The starting design was an antibody Fv directed at a cupin type-2 domain-containing protein from Alphaproteobacteria. All structures and outcomes described here came from computation, not experiment.

Target sequence: MAFAGFMDQFPALDFPIPQSVVTTRAIASDAGLVVFFTFHEDFELPAHVHKGQWGSVISGQIELTIDGKTATYGPGDDYDIPSGTSHSVKVTAGTRAVDVFEESDRYGLKA

Starting design: VH: DVQLQESGPSLVKPSQTLSLTCSVTGDSRTYIRKSWIRKFPGNRLEYMGYVSGSGSSDYNPSLKSRISITRDTSKNQYYLDLNSVTTEDTATYYCANGRPKYWGQGTLVTVSA VL: DIVLTQSPATLSVTPGNSVSLSCRASQSIFFEFHWYQQKSHESPRLLIKFISRLESGIPSRFSGSGSGTDFTLSINSVETEDFGMYFCQQSQLEPFTFGGGTKLEIK

Computed backbone of the complex, before any changes:
């Protein structure tokens, strides 16, 4: 299952995770950064801290540990990670999600 | 290509406010953060803080709330104010784009009585 | 804060020889680790982002490696234009921090 083909016009994130693991499409503005993630492989990101993040699972499953408390999120669930809150994530292959970052350049965009 | 140019006074007296301007050309995208970084005598670099595309700022705690980084997106200009300076603030000040990727030429500011 | 400790402080090398510069972090860095070069009277230049990805226009004699807390910048067959200061930097945890630098100088 994939996002709509016209969305391929959005640039990918400039980060080091290979496209074979995760495909990204992103919209940046003065208000923030919206990223559409497609995870092709199981993926983990260790605990880290940044400004605010909200997200929602479109398909698949995300296990998210926020401030030491772990919960599992499925399609239609959302999560709110307040600015400065430590969090880590485990994502099951086949997952699609949308995440919104308060910081417009949380990740860079590929040209 | 993105170009950044710092401007402002080269000499500031102790207890005054150091005010610098960064003028950005070659890129109208306002969502990319602009940062201020300084290099002390002896080559130590300090990341001072930034203003994000949303207009929010975040600062190095070492500057103890005496720093302000702001912007005027209509002029594509970014500003550093550092209050209550001492001789320990003598440094070359750079504005920078991104992570950072592009740096301005730097401007030496001497704090001296 | 993540403290970055670079060693050695000064590295003397004859052009044509290879060198490695070390940077150790006070806590683990996942991928937001970068290297900068600064020559006399110039602004810093990004050489390598994300540990090992060479910036466009940077010669292939430069390479980066490492994981966890230990990171290395390698220069194969140093050229005279390579002399100057080298800084590591992390962008994983605010405030972003730089290492103290390694001066690469002619032997």
């Amino acid at each position: 299952m994939a996002f709509a083909g016209f969305m391929d016009q959005f640039p990918a994130l400039d980060f080091p995770i290979p496209q074979s693991v995760v495909t990204t499409r992103a919209i940046a503005s003065d208000a923030g950064l919206v990223v559409f993630f497609t995870f092709h492989e199981d993926f983990e990101l260790p605990a880290h801290v940044h400004k605010g993040q909200w997200g929602s699972v479109i398909s698949g499953q995300i296990e998210l540990t926020i401030d030491g408390k772990t919960a599992t999120y499925g399609p239609g669930d959302d999560y709110d990670i307040p600015s400065g809150t430590s969090h880590s994530v485990k994502v099951t292959a086949g997952t699609r999600a949308v995440d919104v970052f308060e910081e417009s350049d949380r990740y860079g965009l590929k040209a | 290509d993105v170009q950044l140019q710092e401007s402002g006074p080269s000499l500031v007296k102790p207890s005054q406010t150091l005010s610098l301007t960064c003028s950005v050309t070659g890129d109208s995208r306002t969502y990319i953060r602009k940062s201020w970084i300084r290099k002390f005598p002896g080559n130590r670099l300090e990341y001072m803080g930034y203003v994000s595309g949303s207009g929010s700022s975040d600062y190095n705690p070492s500057l103890k709330s005496r720093i302000s980084i702001t912007r005027d997106t209509s002029k594509n200009q970014y500003y550093l104010d550092l209050n209550s300076v001492t001789t320990e603030d003598t440094a070359t000040y750079y504005c920078a784009n991104g992570r950072p990727k592009y740096w301005g030429q730097g401007t030496l500011v001497t704090v001296s009585a | 804060d993540i403290v970055l400790t670079q060693s050695p402080a000064t590295l003397s090398v004859t052009p044509g020889n290879s060198v490695s510069l070390s940077c150790r972090a006070s806590q683990s860095i996942f991928f937001e680790f970068h290297w900068y070069q600064q020559k006399s009277h110039e602004s810093p230049r990004l050489l390598i982002k994300f540990i090992s990805r060479l910036e466009s226009g940077i010669p292939s004699r430069f390479s980066g490696s490492g994981s966890g807390t230990d990171f290395t910048l390698s220069i194969n067959s140093v050229e005279t234009e390579d002399f100057g200061m080298y800084f590591c930097q992390q962008s994983q945890l605010e405030p972003f921090t730089f290492g103290g630098g390694t001066k690469l100088e002619i032997k």

Residues are numbered sequentially along each chain, not by an antibody scheme. H: and L: mark the heavy and light chains, and unprefixed residues belong to the target.

The Fv sat on a largely acidic surface, made mostly of loops. Its heavy chain addressed the target's D30 and the stretch from E103 to D105, with H:R33 forming salt bridges to E103 and D105. In the light chain, L:F30, L:F31 and L:F50 covered nonpolar patches around P46 and P16, while L:K49 and L:R53 paired with D14, and L:E32 with R106.

Each step changed the parent, meaning the best design up to then, and was judged against it.

## Step 1: H:Y31K and H:Y50W

Together, H:Y31K and H:Y50W were predicted to weaken binding. In the parent, H:Y31 in CDR-H1 lay against A28, S29 and S104 and made a backbone hydrogen bond with D30. H:Y50 in CDR-H2 touched K51 and hydrogen-bonded to E103. Lysine lacks a flat ring and tryptophan lacks a hydroxyl, but the variant could not be placed reliably, so the cause remained uncertain.

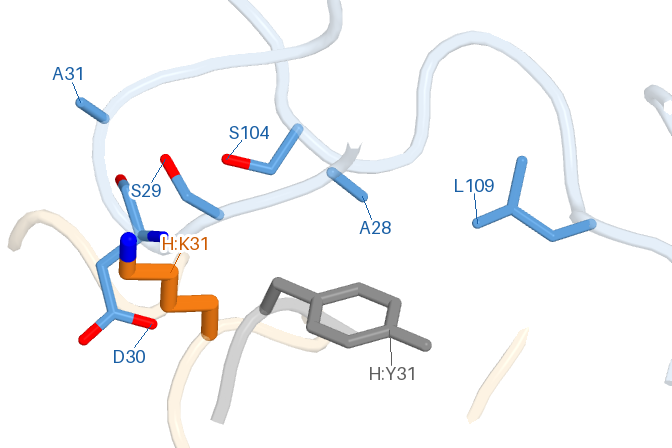
H:Y31K overlaid on the parent's pose near A28, S29, D30 and S104, with the old side chain gray, the new one orange and target residues blue. Here and below, any dashes link polar atoms that lie close in one sampled model; the text follows the consensus of the predictions, so the two can differ.

## Step 2: H:R33E

Predicted affinity fell with H:R33E. The CDR-H1 arginine had bridged to E103 and D105, also meeting D105 through close packing and a backbone hydrogen bond. No dependable pose emerged for the glutamate, which probably replaced attraction to these acids with repulsion.

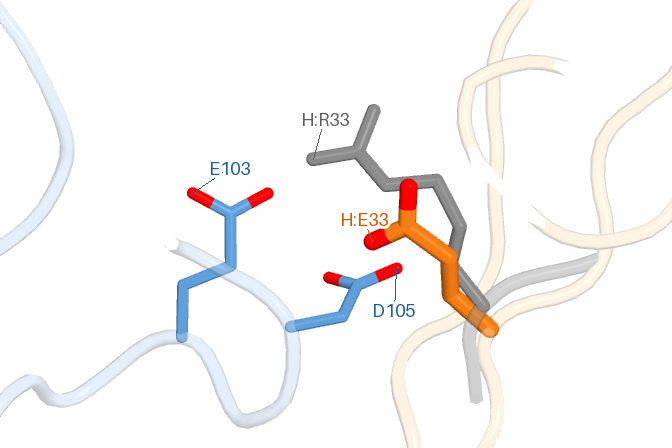
H:R33E overlaid on the parent's pose beside E103 and D105.

## Step 3: H:Y31N and H:Y50W

The pairing of H:Y31N with H:Y50W scored below the parent. Asparagine offers much less surface than tyrosine to A28, S29 and S104, but the binding geometry was again unresolved. Since this step shared H:Y50W with step 1, the tryptophan alone could have accounted for both results.

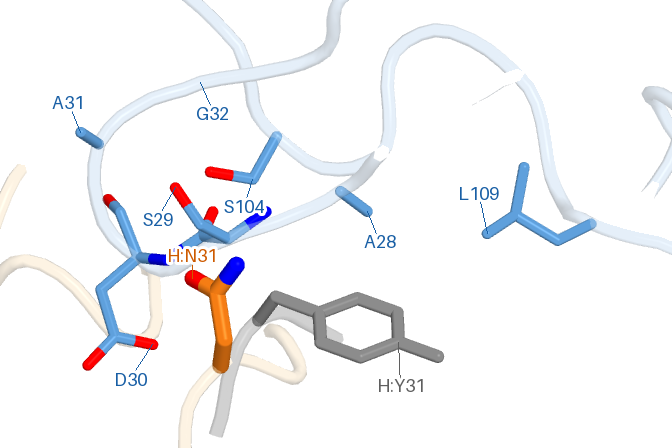
H:Y31N overlaid on the parent's pose near A28, S29, D30 and S104.

## Step 4: H:T30M and H:R99N

H:T30M with H:R99N was expected to hurt. H:T30 in CDR-H1 had hydrogen-bonded to D30, while H:R99 in CDR-H3 only grazed R106. The variant gave up both a hydroxyl and a positive charge near an acidic surface. Without a trustworthy pose, neither loss could be singled out.

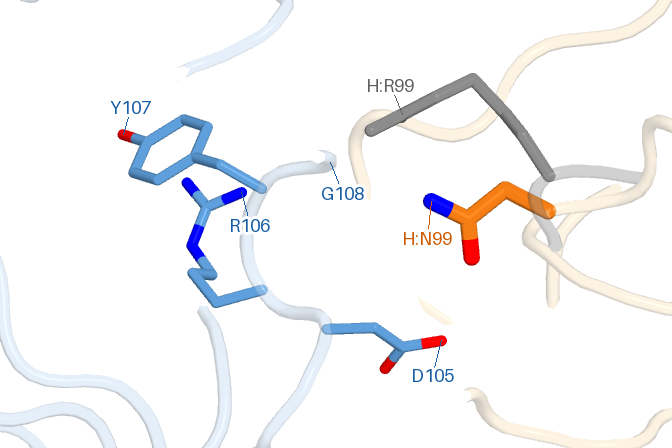
H:R99N overlaid on the parent's pose near D105, R106 and Y107.

## Step 5: H:S54P and L:F30M

H:S54P and L:F30M left predicted affinity about level. Proline, which has no amide hydrogen, rested against D30 where the CDR-H2 serine had made a main-chain hydrogen bond. Methionine in CDR-L1 covered L45 and P46 as phenylalanine had. Both changes may have been tolerated, or their effects may have canceled. The parent was kept.

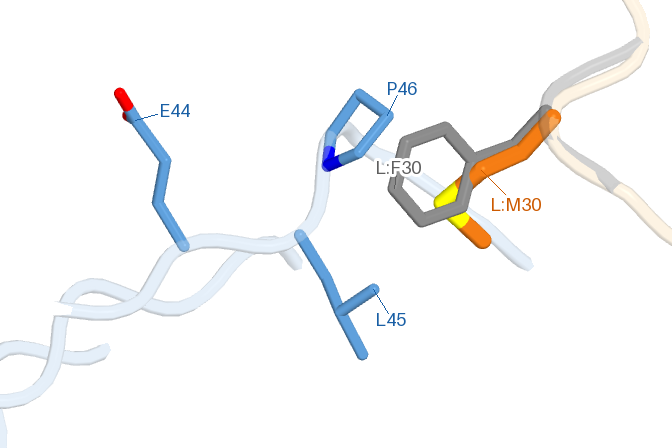
L:F30M beside L45 and P46.

## Step 6: L:F50L

On its own, L:F50L was predicted to be harmful. The CDR-L2 phenylalanine had spread across D14, F15 and P16, whereas the leucine variant found no convincing placement. Aromatic rings stack well on proline, so this patch likely needed a broad, flat face as well as hydrophobicity.

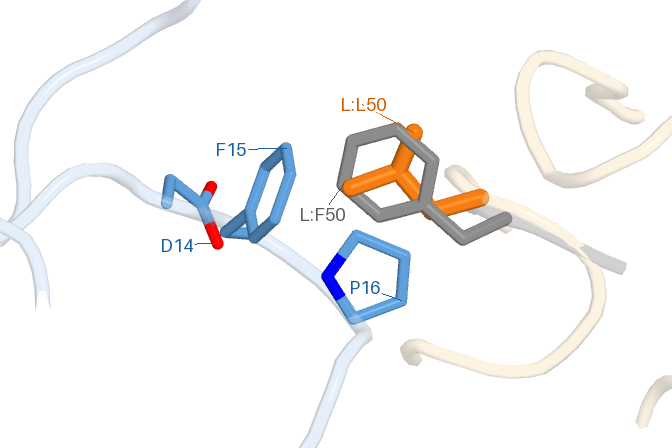
L:F50L next to D14, F15 and P16.

## Step 7: H:R33Y and H:R99L

Combining H:R33Y and H:R99L lowered predicted affinity. Tyrosine cannot reproduce the salt bridges from H:R33 to E103 and D105, and leucine removed another positive charge from a position that brushed R106. The pose was uncertain, though the result agreed with step 2 in suggesting a need for charge at H:33.

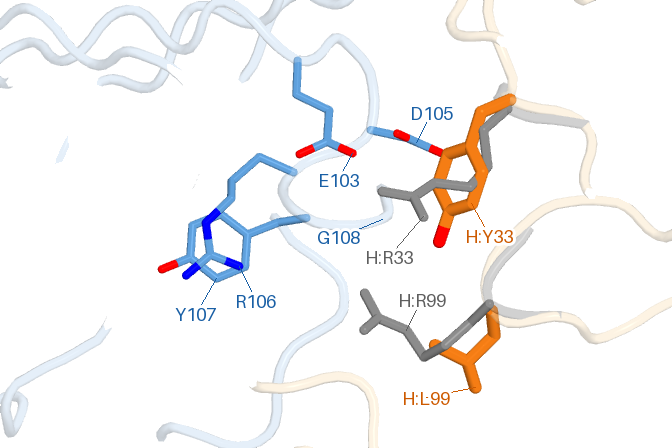
H:R33Y and H:R99L overlaid on the parent's pose near E103, D105 and R106.

## Step 8: H:Y31F and H:G53N

A variant carrying H:Y31F and H:G53N scored below the parent. Phenylalanine kept the ring that had faced A28, S29 and S104 but dropped its hydroxyl. Asparagine added bulk in CDR-H2, where glycine had just reached D30 and S104. Either could have mattered, and the modeled complex was too uncertain to say which.

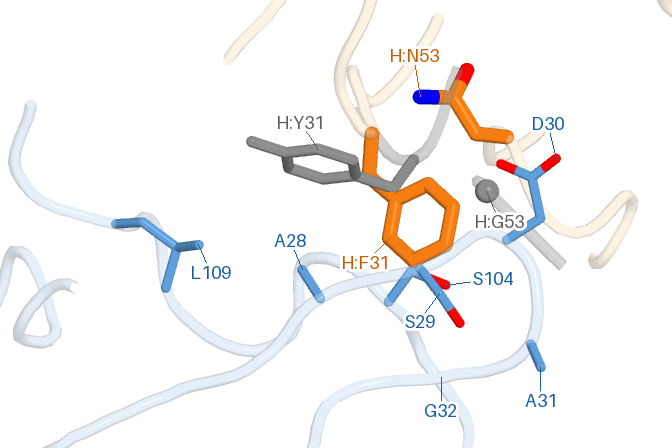
H:Y31F and H:G53N overlaid on the parent's pose near A28, S29, D30 and S104.

## Step 9: H:K34R and L:L93A

With H:K34R and L:L93A, predicted affinity rose sharply. Neither lysine nor arginine at H:34 in CDR-H1 held a lasting target contact, and shortening L:L93 in CDR-L3 removed its contact with V49. The contacts did not explain the gain, and neither change was tested alone. Both were carried forward in the new parent.

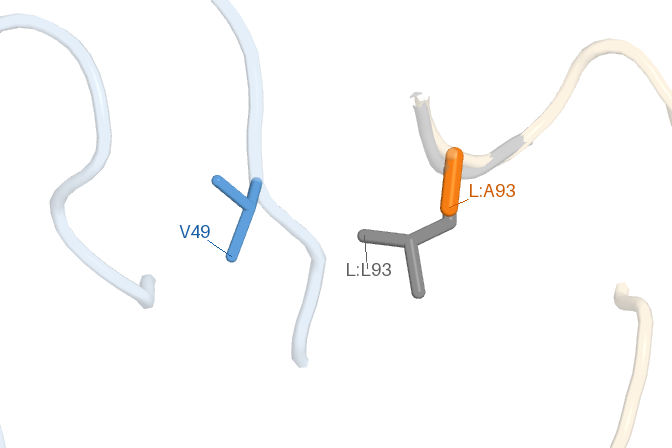
L:L93A near V49.

## Step 10: H:S57A

H:S57A was predicted to be harmless, though no improvement. This CDR-H2 position had no steady hold on the target with either side chain, so the hydroxyl seemed dispensable. The parent retained its serine.

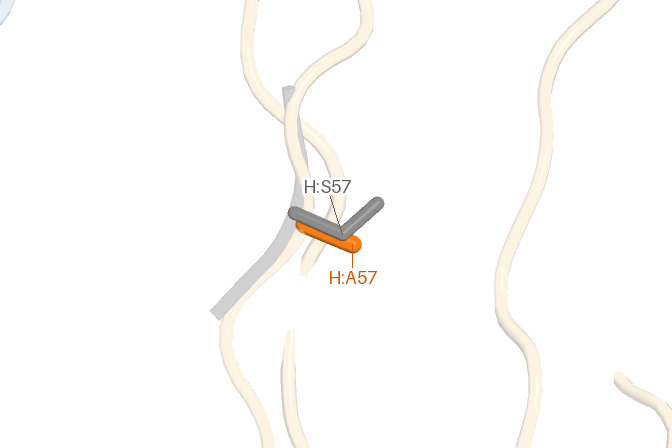
H:S57A, with no target residue close enough to show.

## Step 11: H:K101E

The charge reversal H:K101E was predicted to strengthen binding. Neither residue at this CDR-H3 position engaged the target consistently, and elsewhere L:R53 lost its hydrogen bond to the F15 backbone. An indirect effect on the loop was possible, but the contacts offered no explanation. This variant became the parent.

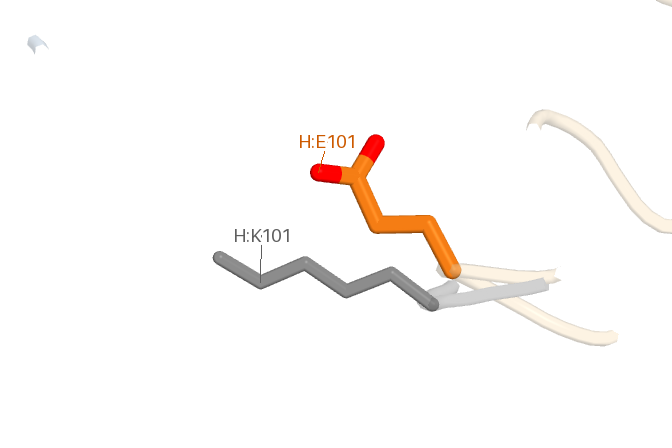
H:K101E, with no target residue in drawing range.

## Step 12: H:G53R

H:G53R was expected to hurt binding. Where glycine had only skimmed D30, arginine pressed against it, formed a salt bridge with it and made a backbone hydrogen bond with D105. However, the backbone hydrogen bonds from H:Y31 and H:S54 to D30 disappeared, as did a salt bridge that the parent had between H:D58 and K51. Taken with step 8, this suggested that a side chain here crowded its neighbors, even when its charge suited the target.

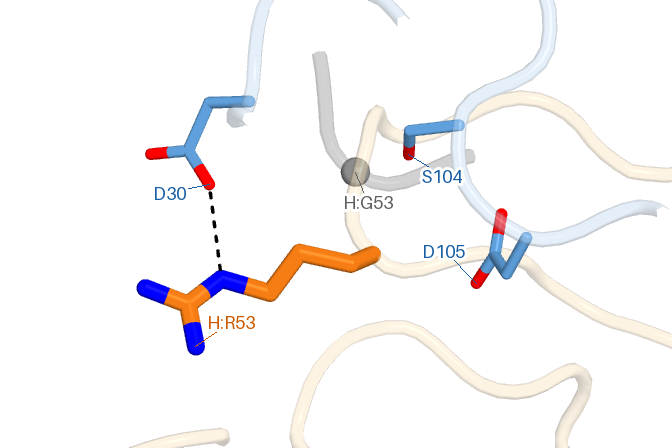
H:G53R among D30, S104 and D105.

## Step 13: H:G98L and H:R99Q

Predicted affinity fell steeply with H:G98L and H:R99Q, both in CDR-H3. In this parent, H:R99 formed a salt bridge with E103, despite lying near the similarly charged R106. Glutamine kept no regular contact, and leucine at H:98 merely grazed D105, as glycine had. H:R33 gained packing against E103, but the lost salt bridge or a stiffer loop plausibly outweighed it.

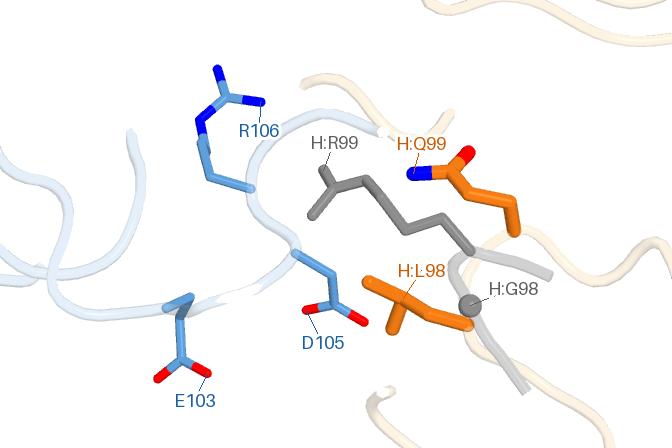
H:G98L and H:R99Q near E103, D105 and R106.

## Step 14: L:F30Y

L:F30Y scored about even with the parent and was not adopted. Both rings leaned on P46, and the added hydroxyl found no lasting partner. As in step 5, a sizable side chain with nonpolar surface appeared sufficient.

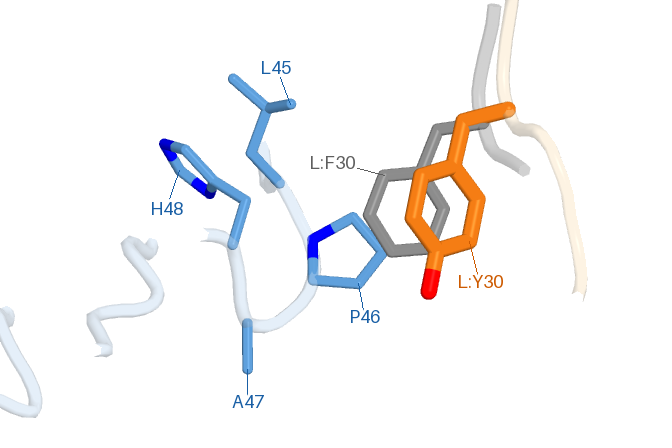
L:F30Y beside L45, P46 and A47.

## Step 15: H:I32Y and H:R99Y

H:I32Y plus H:R99Y was predicted to weaken binding greatly. Tyrosine at H:32 in CDR-H1 settled against D105, which isoleucine had scarcely reached, but tyrosine at H:99 lost the E103 salt bridge and made no steady replacement. L:R53 regained its bond to the F15 backbone while approaching the positive K110. Losing the charge at H:99 was again a plausible cause, although the bulkier H:32 could have contributed.

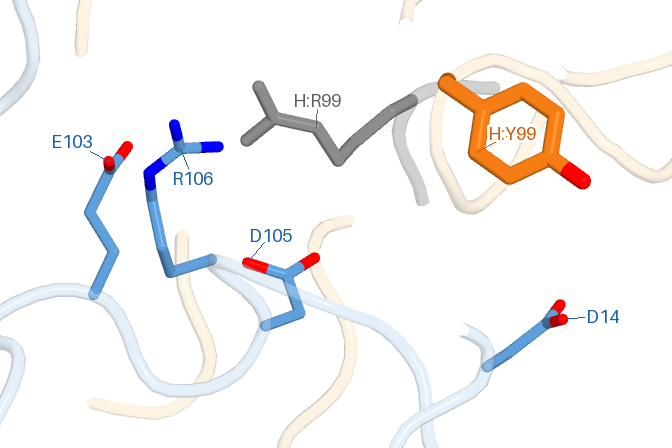
H:R99Y near E103, D105 and R106.

## Step 16: L:F30T and L:F31V

The CDR-L1 changes L:F30T and L:F31V scored far below the parent. Threonine hardly reached P46, and valine kept the phenylalanine's contact with P16 but not with Y107. L:F50 also came away from F15. New hydrogen bonds from H:R99 and L:R53 to the backbones of R106 and F15, respectively, apparently could not offset the reduced nonpolar coverage.

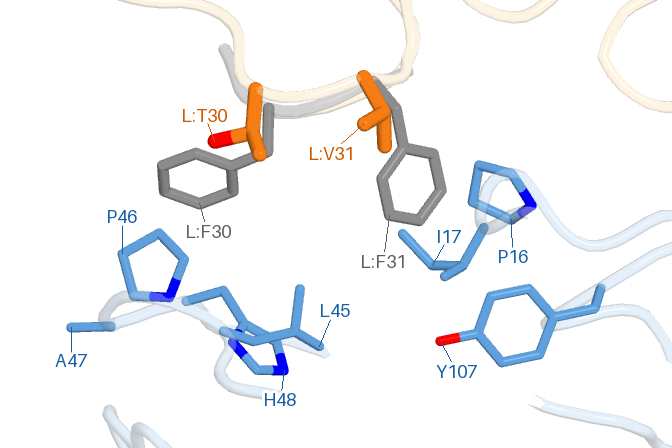
L:F30T and L:F31V near P16, P46 and Y107.

## Step 17: H:S54N and H:R99K

H:S54N together with H:R99K was predicted to be helpful. Asparagine preserved the main-chain hydrogen bond with D30. Lysine gave up arginine's salt bridge to E103, instead lying against D105 and hydrogen-bonding to the backbones of D105 and R106, still near the latter's positive charge. Its ammonium group may have suited those backbone carbonyls, though the gain belonged to the pair. Both changes were kept.

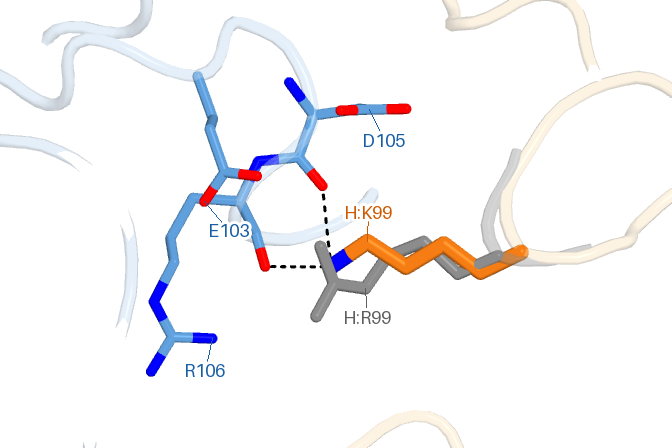
H:R99K beside E103, D105 and R106.

## The resulting design

The best design overall came from step 17 and carried H:K34R, H:S54N, H:R99K, H:K101E and L:L93A. It scored far above the start, with a confidently modeled interface.

Final design: VH: DVQLQESGPSLVKPSQTLSLTCSVTGDSRTYIRRSWIRKFPGNRLEYMGYVSGNGSSDYNPSLKSRISITRDTSKNQYYLDLNSVTTEDTATYYCANGKPEYWGQGTLVTVSA VL: DIVLTQSPATLSVTPGNSVSLSCRASQSIFFEFHWYQQKSHESPRLLIKFISRLESGIPSRFSGSGSGTDFTLSINSVETEDFGMYFCQQSQAEPFTFGGGTKLEIK

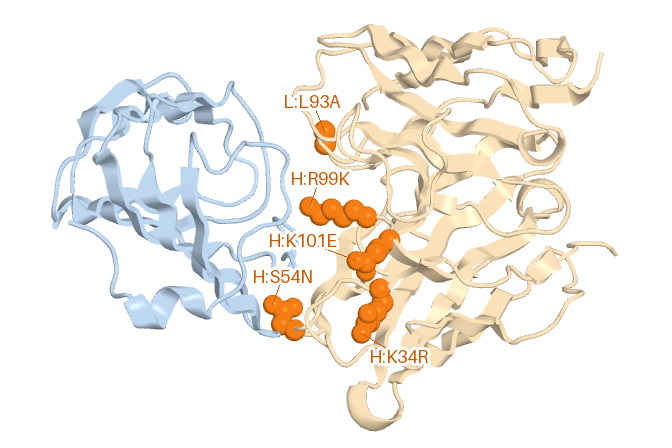
The whole final complex, with the target pale blue, the binder pale orange and the side chains that differ from the start as orange spheres.

On the heavy chain, the predictions favored positive side chains facing the target's E103 to R106 stretch: arginine at H:33 and lysine or arginine at H:99. Every variant with a neutral H:99 fared worse, though each carried a second change. Around D30, they favored keeping H:T30, H:Y31 and a glycine at H:53, with H:Y50 and H:D58 meeting K51. The threonine and tyrosines were only ever changed in pairs, so their individual roles were less certain.

On the light chain, they favored broad nonpolar side chains over the target's prolines: phenylalanine at L:50 and L:31, and phenylalanine, tyrosine or perhaps methionine at L:30. Salt bridges from L:K49 and L:R53 to D14, and from L:E32 to R106, persisted in the final design but were never tested. Away from direct contact, glutamate at H:101 and the pairing of H:R34 with L:A93 were preferred. The changes to avoid, by these predictions, were removing positive charge beside the acidic loop, shrinking the rings over the prolines, and adding bulk that disturbs the backbone hydrogen bonds at D30.